A phenylalanine in a loop near the N-terminus is the most distinctive residue of this site, which also spans strands bearing a mix of hydrophobic and charged side chains. The target is a C-CAP/cofactor C-like domain-containing protein from lamiids, and the binder is a nanobody. None of these binders has been made or assayed, so every structure and binding effect is a prediction.

Target sequence: MAQNPGSLFQGLDLPGFQDRENEVMSMDFSKAGQDKTGGEFMLSDLRGCEVRLLGGVRALFVHKLKNCKVYVGPVTGSVLIEEAKGCVFLLASHQIRIHHATECDFYLRVRSRPIIEDSTGVRFAPYRLGYAGIERDLERANLCEESGYWANVDDFRWLRAV

Starting nanobody: QVQLVESGGGSVQAGGSLRLSCAASGSISRIYYVGWYRQAPGKQRELVAAIIGSGSTYYADFVKGRFTISRDNAKNTVYLQMNSLKPEDTAVYYCKAESISSLDSGDPYDYWGQGTQVTVSS

The predicted pose of the binder on its target:
């Protein structure tokens, strides 16, 4: 029985990509009939992977990624990242929480200040991702508004916890 | 809704041990992270130890092998075993649960317990 490794107390059947190395993987959540968990998704134990999650992601859990590139369309809820090393993340979300990230680059659009704990060598920049339909996805997630934060990339190196 | 109830705090002499418990109830299926934090008077709250669903654990440097975080899924409880306690470990200890949730649900992403006092006398 495969259990979602992210759930702490009891198994939650959450779709995801798990235990992969040197692969390119993609999921498009905009397709009709595909969204069985409302676009809640997990990435776990990936090494050297490129991941593309497009079209209406609702929540994302990331655990134990190393040397990965993760491109995510607008997330309507939250992103939780637990343990990432040497990764690049493109994320647009209402809330982003990052624990134990090392040598990672985050290209963000957010509705609240990111929460960061126990992380080193992390950098922040404005979110930029292109795919057919991204403007609509940004609108549906209420993430279309411009932010002055992306214009000062070097000034975003360290965000304060709220 | 998730509720977290800490217990197990108290007063001990330096070198002693305590076991803290964080019992979770409510809508706990989406809890992906539990951390123990502490806050001494006049100081900022700081991470002590954390555990995630895979069983991976993380410890602050000051723990130095003295504390162990663990879980009991049958009781929906996370423990912090604290050994070789020092006066500088005196603080209120809080557990925090972090969940994955969508905007539609309206549920908070973070839940905190009420805290339990640990006092270590020299």
């Amino acid at each position: 029985m495969a259990q979602n490794p992210g759930s702490l107390f009891q198994g939650l059947d959450l779709p995801g990509f798990q235990d992969r190395e040197n692969e390119v993987m993609s999921m498009d959540f905009s397709k009709a009939g595909q969204d069985k968990t409302g676009g809640e998704f997990m990435l776990s134990d990936l090494r050297g992977c490129e991941v593309r999650l497009l079209g209406g992601v609702r929540a994302l859990f990331v655990h134990k990624l190393k040397n990965c590139k993760v491109y995510v369309g607008p997330v309507t809820g939250s992103v939780l990242i637990e343990e990432a090393k040497g990764c690049v993340f493109l994320l647009a979300s209402h809330q982003i929480r990052i624990h134990h990230a090392t040598e990672c680059d985050f290209y963000l659009r957010v509705r609240s200040r990111p929460i960061i704990e126990d992380s080193t060598g992390v950098r922040f920049a404005p979110y930029r991702l292109g795919y057919a339909g991204i403007e609509r996805d940004l609108e549906r997630a209420n993430l279309c508004e411009e932010s002055g934060y992306w214009a000062n990339v070097d000034d975003f190196r360290w965000l304060r916890a709220v | 809704q998730v509720q977290l109830v800490e217990s197990g705090g108290g007063s001990v002499q330096a070198g002693g041990s305590l076991r803290l418990s964080c019992a979770a109830s409510g809508s706990i299926s989406r809890i992906y992270y539990v951390g123990w934090y502490r806050q001494a008077p006049g100081k900022q709250r700081e991470l002590v130890a954390a555990i995630i669903g895979s069983g991976s654990t993380y410890y602050a440097d000051f723990v130095k092998g003295r504390f162990t975080i663990s879980r009991d899924n049958a009781k929906n409880t996370v423990y912090l075993q604290m050994n070789s306690l020092k006066p500088e470990d005196t603080a209120v200890y809080y557990c925090k649960a972090e969940s994955i949730s969508s905007l539609d649900s309206g549920d908070p992403y973070d839940y905190w317990g009420q805290g339990t006092q640990v006092t270590v006398s020299s």

Numbering runs sequentially along each chain and follows no antibody scheme. At the start, the binder's CDR1 and nearby framework surround target L8 and F9, while CDR3 lies across target S78, Q95 and R97. Each design is made from the template, meaning the best design so far.

## Design 1: CDR3 positions 98, 103 and 109

E98L+L103F+Y109F ranks worse than the starting template. Binder E98 rests against target R97 and hydrogen-bonds to H99, a polar role that leucine cannot fill. Binder Y109 lies on target G77, S78 and Q95, while binder L103 makes only glancing contact. The variant has no reliable pose, so the cause is uncertain.

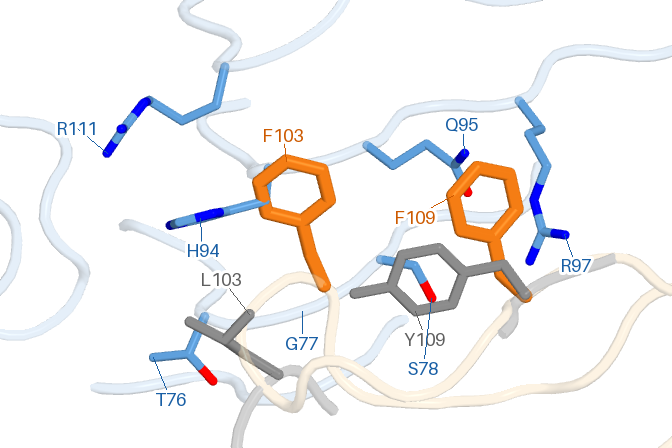
Y109F and L103F are overlaid on the template's pose near target S78, H94 and Q95, with old side chains gray, new ones orange and target residues blue. Here and below, any dashes link polar atoms that lie close in one sampled model; the description keeps to bonds found in a majority of the models.

## Design 2: Acids for tyrosines

With I28F+Y32E+Y109D, predicted affinity decreases. In the template, binder I28 touches target F9, and binder Y32 hydrogen-bonds to target N4 while leaning on L14 and F61. The variant cannot be placed with confidence. Swapping two interface rings for acids plausibly loses packing and buries charges that prefer water.

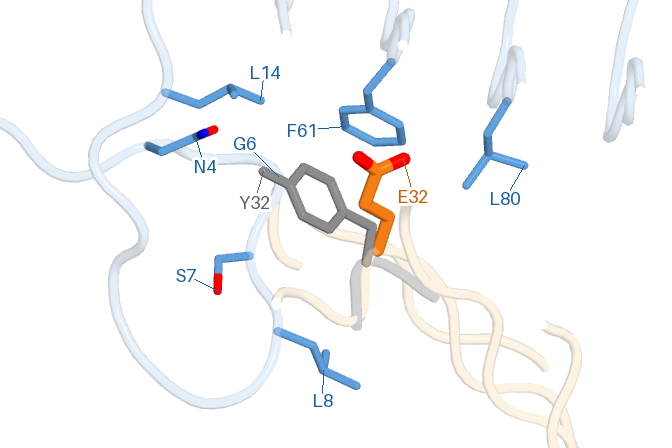
Y32E is superimposed on the template's pose beside target N4, L14 and F61.

## Design 3: One change per CDR

R30N+Y58I+E98F comes out behind in the prediction. The changes remove binder R30's salt bridge to target E40, binder Y58's ring beside target H100, and binder E98's hydrogen bond to target H99. No dependable pose emerges, and any of these losses could matter.

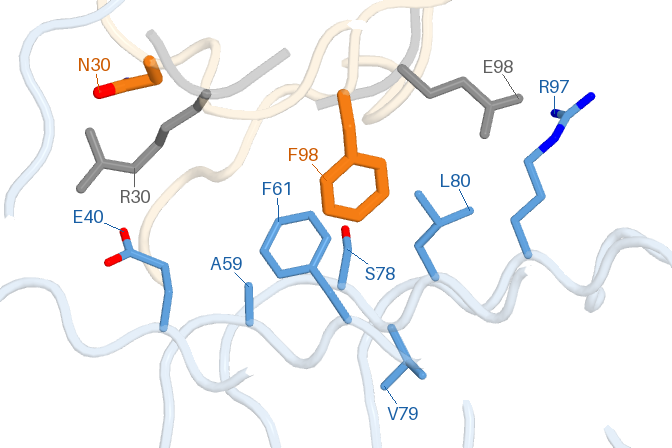
E98F and R30N appear with target E40, F61, L80 and R97.

## Design 4: Arginine at 33

Y33R ranks far better and becomes the template. The tyrosine simply rests against target H99. Arginine keeps that contact and adds salt bridges to target E82 and E117, and pairing its broad, positive tip with both acids probably explains the gain. The pose also shifts: binder I28 moves from target F9 to S7 and L8, and the binder's framework R71 comes against target F9.

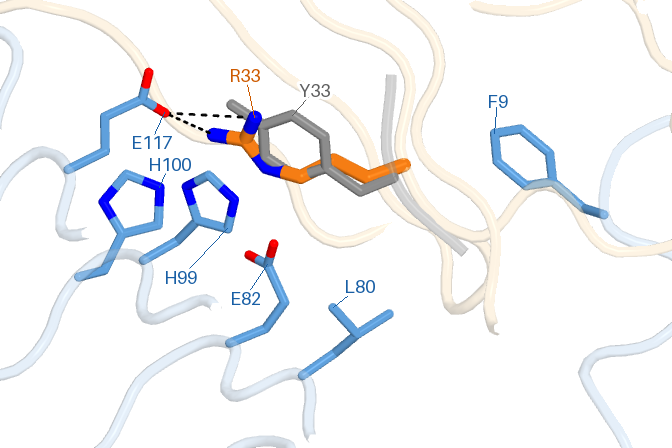
Y33R is shown with target E82, H99 and E117.

## Design 5: Positions 33, 58 and 102

Predicted affinity decreases sharply with R33F+Y58R+S102N. Phenylalanine cannot make the two salt bridges of binder R33, a likely cost. However, the changes also disturb binder Y58 and S102, which hydrogen-bond to target E83 and R58 respectively, and the new pose is too uncertain to interpret.

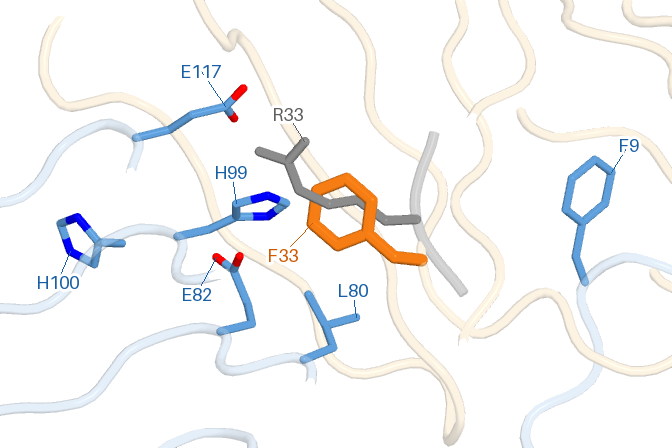
R33F is drawn among target E82, H99 and E117.

## Design 6: Three arginines

G26R+E98R+S99R falls far behind in the prediction, with no trustworthy pose. In this template, binder E98 forms a salt bridge with target R97, whereas binder G26 and S99 contribute little contact. Arginines at 98 and 99 would bring positive charge toward that target arginine, so repulsion is a reasonable inference.

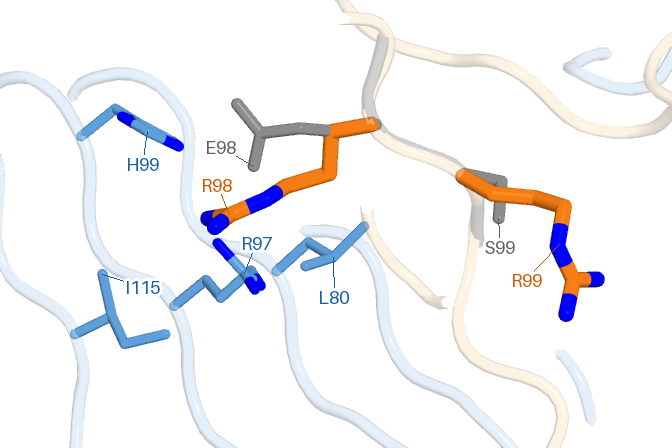
E98R and S99R are laid onto the template's pose near target L80, R97 and H99.

## Design 7: Positions 28, 102 and 104

I28F+S102D+D104Q ranks about the same, and the template stays. Binder F28 covers target G6, S7 and L8 just as isoleucine does. Binder position 102 gives up its hydrogen bond to target R58, and 104 has no lasting contact before or after. New hydrogen bonds to the backbone of the target's N-terminal loop may offset the loss.

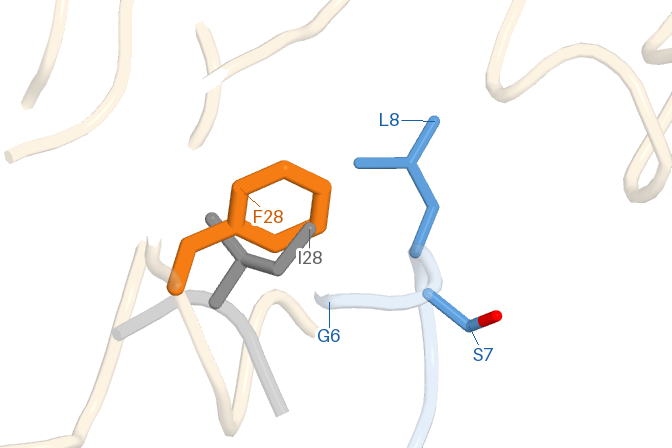
I28F is shown beside target G6, S7 and L8.

## Design 8: Positions 53, 54 and 98

G53S+S54N+E98K ranks far worse. Binder G53 and S54 only graze the target, while lysine at 98 reverses the charge facing target R97. There is no reliable pose to inspect, but every replacement of binder E98 so far accompanies a loss, which suggests that the acid matters.

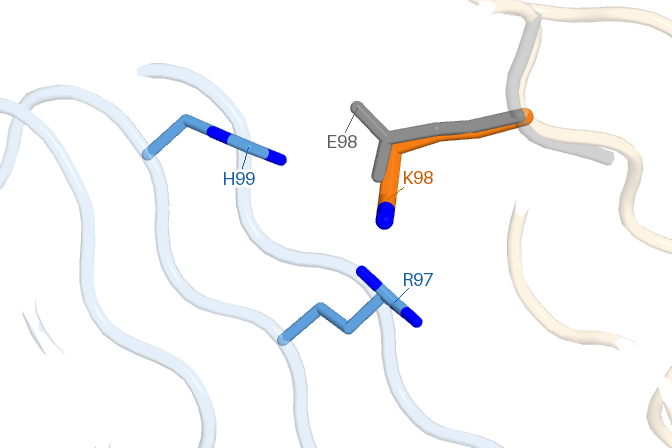
E98K is overlaid on the template's pose next to target R97 and H99.

## Design 9: A proline in, a proline out

For V34P+P108N+D110Q, predicted affinity decreases steeply, and the pose is unresolved. In the template, binder V34 touches target F9, binder P108 sits against target S78, L80, Q95 and R97, and binder D110 pairs with that same arginine. Adding or removing proline alters backbone freedom, so these changes may distort the loops as well as their contacts.

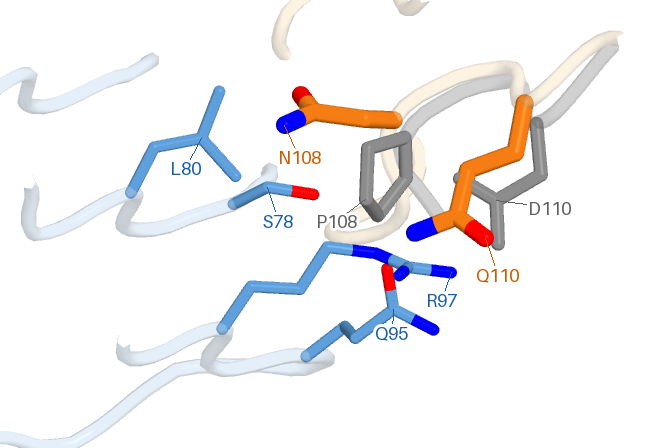
P108N and D110Q are placed on the template's pose by target S78, L80, Q95 and R97.

## Design 10: Positions 33, 34 and 108

R33K+V34Q+P108D comes out far behind in the prediction and yields no convincing pose. Lysine keeps the charge at binder position 33 but may span target E82 and E117 less well. The other changes put polar groups where valine and proline supply nonpolar packing, so lysine cannot be judged separately.

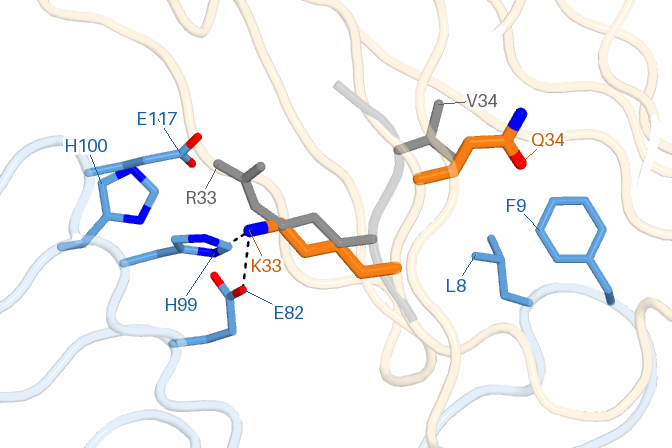
R33K and V34Q appear with target F9, E82 and E117.

## Design 11: Tyrosine at 110

D110Y leaves predicted affinity essentially unchanged and is not kept. The salt bridge to target R97 disappears, and the tyrosine finds no steady partner. Meanwhile, the backbone of binder S99 gains a hydrogen bond to that arginine, and binder K96 no longer holds a like charge near it. These effects may cancel.

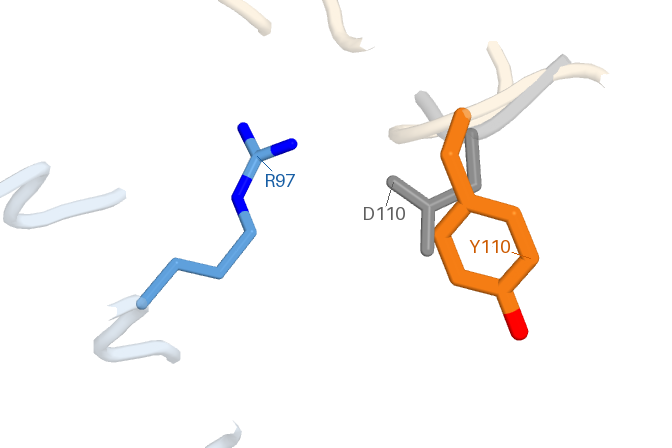
D110Y is shown with target R97.

## Design 12: Proline at 53

G53P ranks worse. The binder's glycine only brushes target F9, whereas proline nestles against target F9, L12 and F61. The added contacts do not explain the result, although proline's restricted backbone may suit this part of CDR2 poorly.

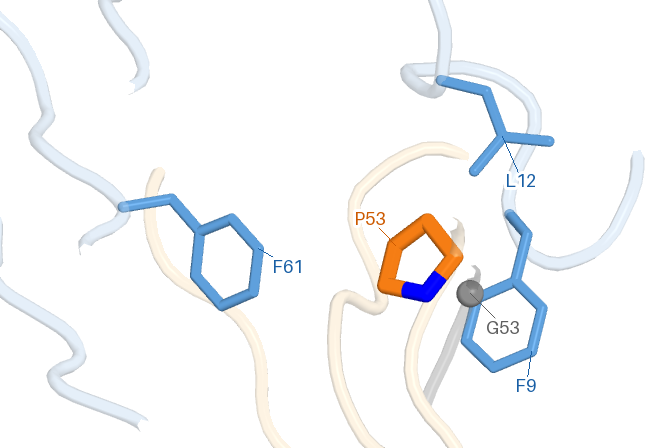
G53P is drawn with target F9, L12 and F61.

## Design 13: Positions 58, 99 and 110

Y58N+S99G+D110Y comes out ahead in the prediction, and all three changes enter the template. Binder N58 stays against target H100 and trades a hydrogen bond with target E83 for one with D118. Binder G99 bonds through its backbone to target R97, and binder Y110 replaces the salt bridge there with packing against target R97 and I115. Since D110Y alone is neutral, the gain presumably needs at least one of its companions. Glycine's flexibility might help the ring settle.

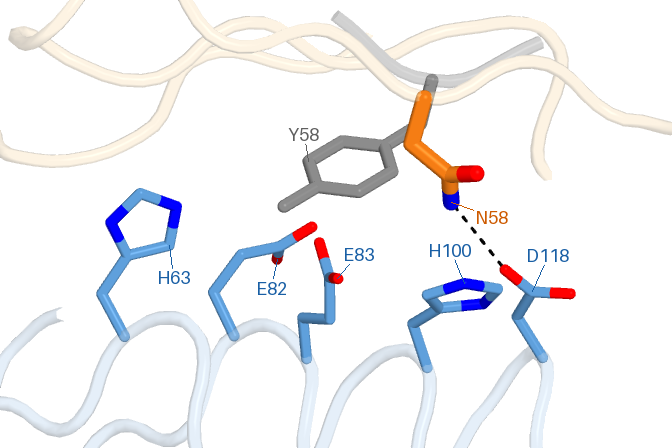
Y58N is shown among target E83, H100 and D118.

## Design 14: Positions 30, 53 and 102

R30K+G53I+S102P comes out level in the prediction, so the template is retained. Binder I53 packs against target F9 and L12, which glycine hardly reaches. On the other hand, binder K30 fails to keep the salt bridge to target E40, binder P102 leaves target R58, and binder N58 loses its bond to target D118. Gains and losses appear to balance.

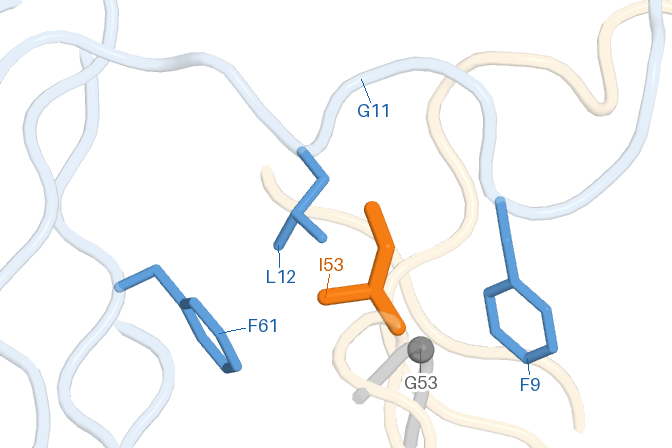
G53I appears beside target F9, L12 and F61.

## Design 15: Three neighbors in CDR3

I100F+S101L+S102M ranks far worse. In the template, binder I100 contacts target A59 and L60, binder S101 makes backbone hydrogen bonds to target S78, and binder S102 touches target R58. Three larger side chains may crowd this close approach, though the variant gives no firm pose to confirm it.

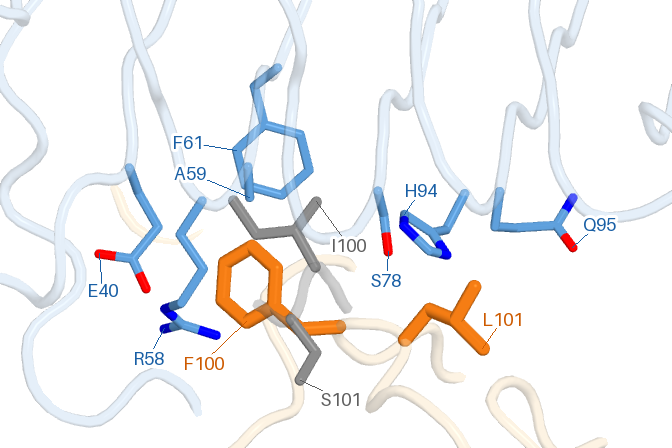
I100F and S101L are shown near target A59, F61 and S78.

## Design 16: Positions 27, 30 and 53

With S27M+R30K+G53I, predicted affinity increases, and this design becomes the template. Binder M27 lies against target Q3 and P5, where serine scarcely reaches the proline. Binder K30 now holds the salt bridge to target E40, and binder I53 meets the hydrophobic cluster of target F9, L12 and F61. Design 14 shares two of these changes, so the difference may come from adding M27, sparing S102, or both.

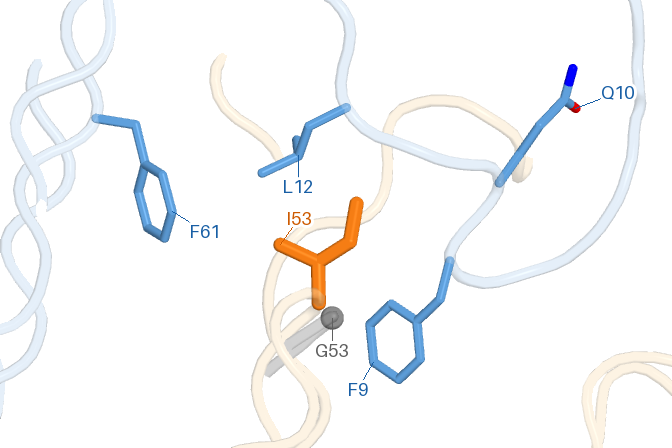
G53I is drawn among target F9, Q10, L12 and F61.

## Design 17: Positions 26, 32 and 53

G26D+Y32F+I53N lands behind in the prediction. Binder N53 touches only target F9, and a polar amide probably suits that cluster less well than isoleucine. Binder F32 keeps target L14 and F61 but loses L12. Binder D26 finds no steady partner, and its CDR1 neighbors lose their packing and backbone bonds to target P5, so the cost may be shared.

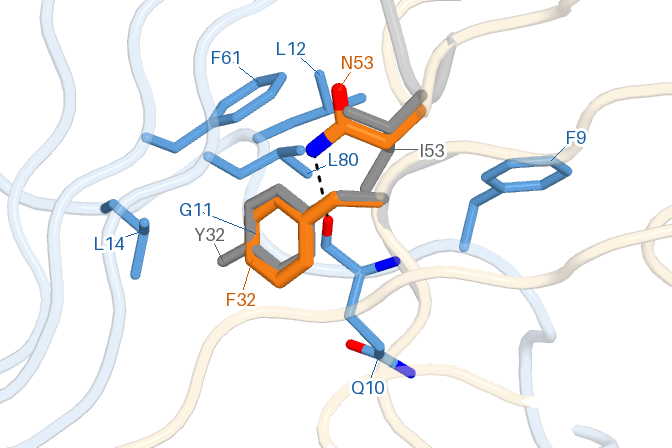
Y32F and I53N appear with target F9, L12, L14 and F61.

## Design 18: Positions 27, 33 and 102

M27S+R33Y+S102A ranks far worse, with no dependable pose. Binder S102 has no steady contact to lose, while serine at 27 gives up methionine's reach toward target Q3 and P5. Given Design 4, losing binder R33's salt bridges to target E82 and E117 is the likeliest main cause.

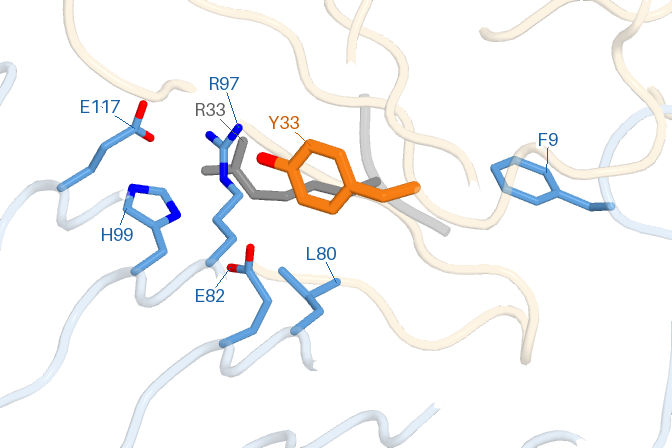
R33Y is shown with target E82, H99 and E117.

## The resulting binder

Design 16 is the best overall and ranks far better than the start. It carries S27M+R30K+Y33R+G53I+Y58N+S99G+D110Y.

Final sequence: QVQLVESGGGSVQAGGSLRLSCAASGMISKIYRVGWYRQAPGKQRELVAAIIISGSTNYADFVKGRFTISRDNAKNTVYLQMNSLKPEDTAVYYCKAEGISSLDSGDPYYYWGQGTQVTVSS

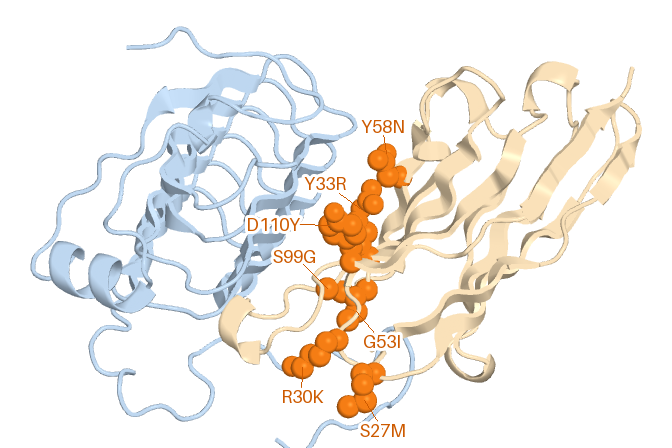
The whole final complex shows the target in pale blue and the binder in pale orange, with side chains that differ from the start as orange spheres.

## What this target wants

The predictions most clearly favor arginine at binder position 33, facing target E82 and E117, as this is the only gain traced to a single change. They also favor an acid at binder position 98, beside target R97 and H99, although that evidence comes from combined changes. Either arginine or lysine at binder position 30 can pair with target E40.

Around the target's N-terminal loop and F61, the favored binder side chains are hydrophobic or aromatic: M27, I28, I31, Y32, V34 and I53. Binder N58, G99 and Y110 are favored as a group, offering a hydrogen bond to target D118, and a backbone bond and a ring to target R97. Binder I100 and Y109 hold CDR3 against the strands near target S78, while the salt bridge from binder position 110 appears dispensable.

The predictions argue against proline at binder position 53. More tentatively, they disfavor positive charge at 98, polar replacements at packing positions 32, 34, 53, 108 and 109, and added bulk across 100 to 102. Overall, they favor a binder that matches each charged patch locally and presents a nonpolar surface to the cluster around target F9.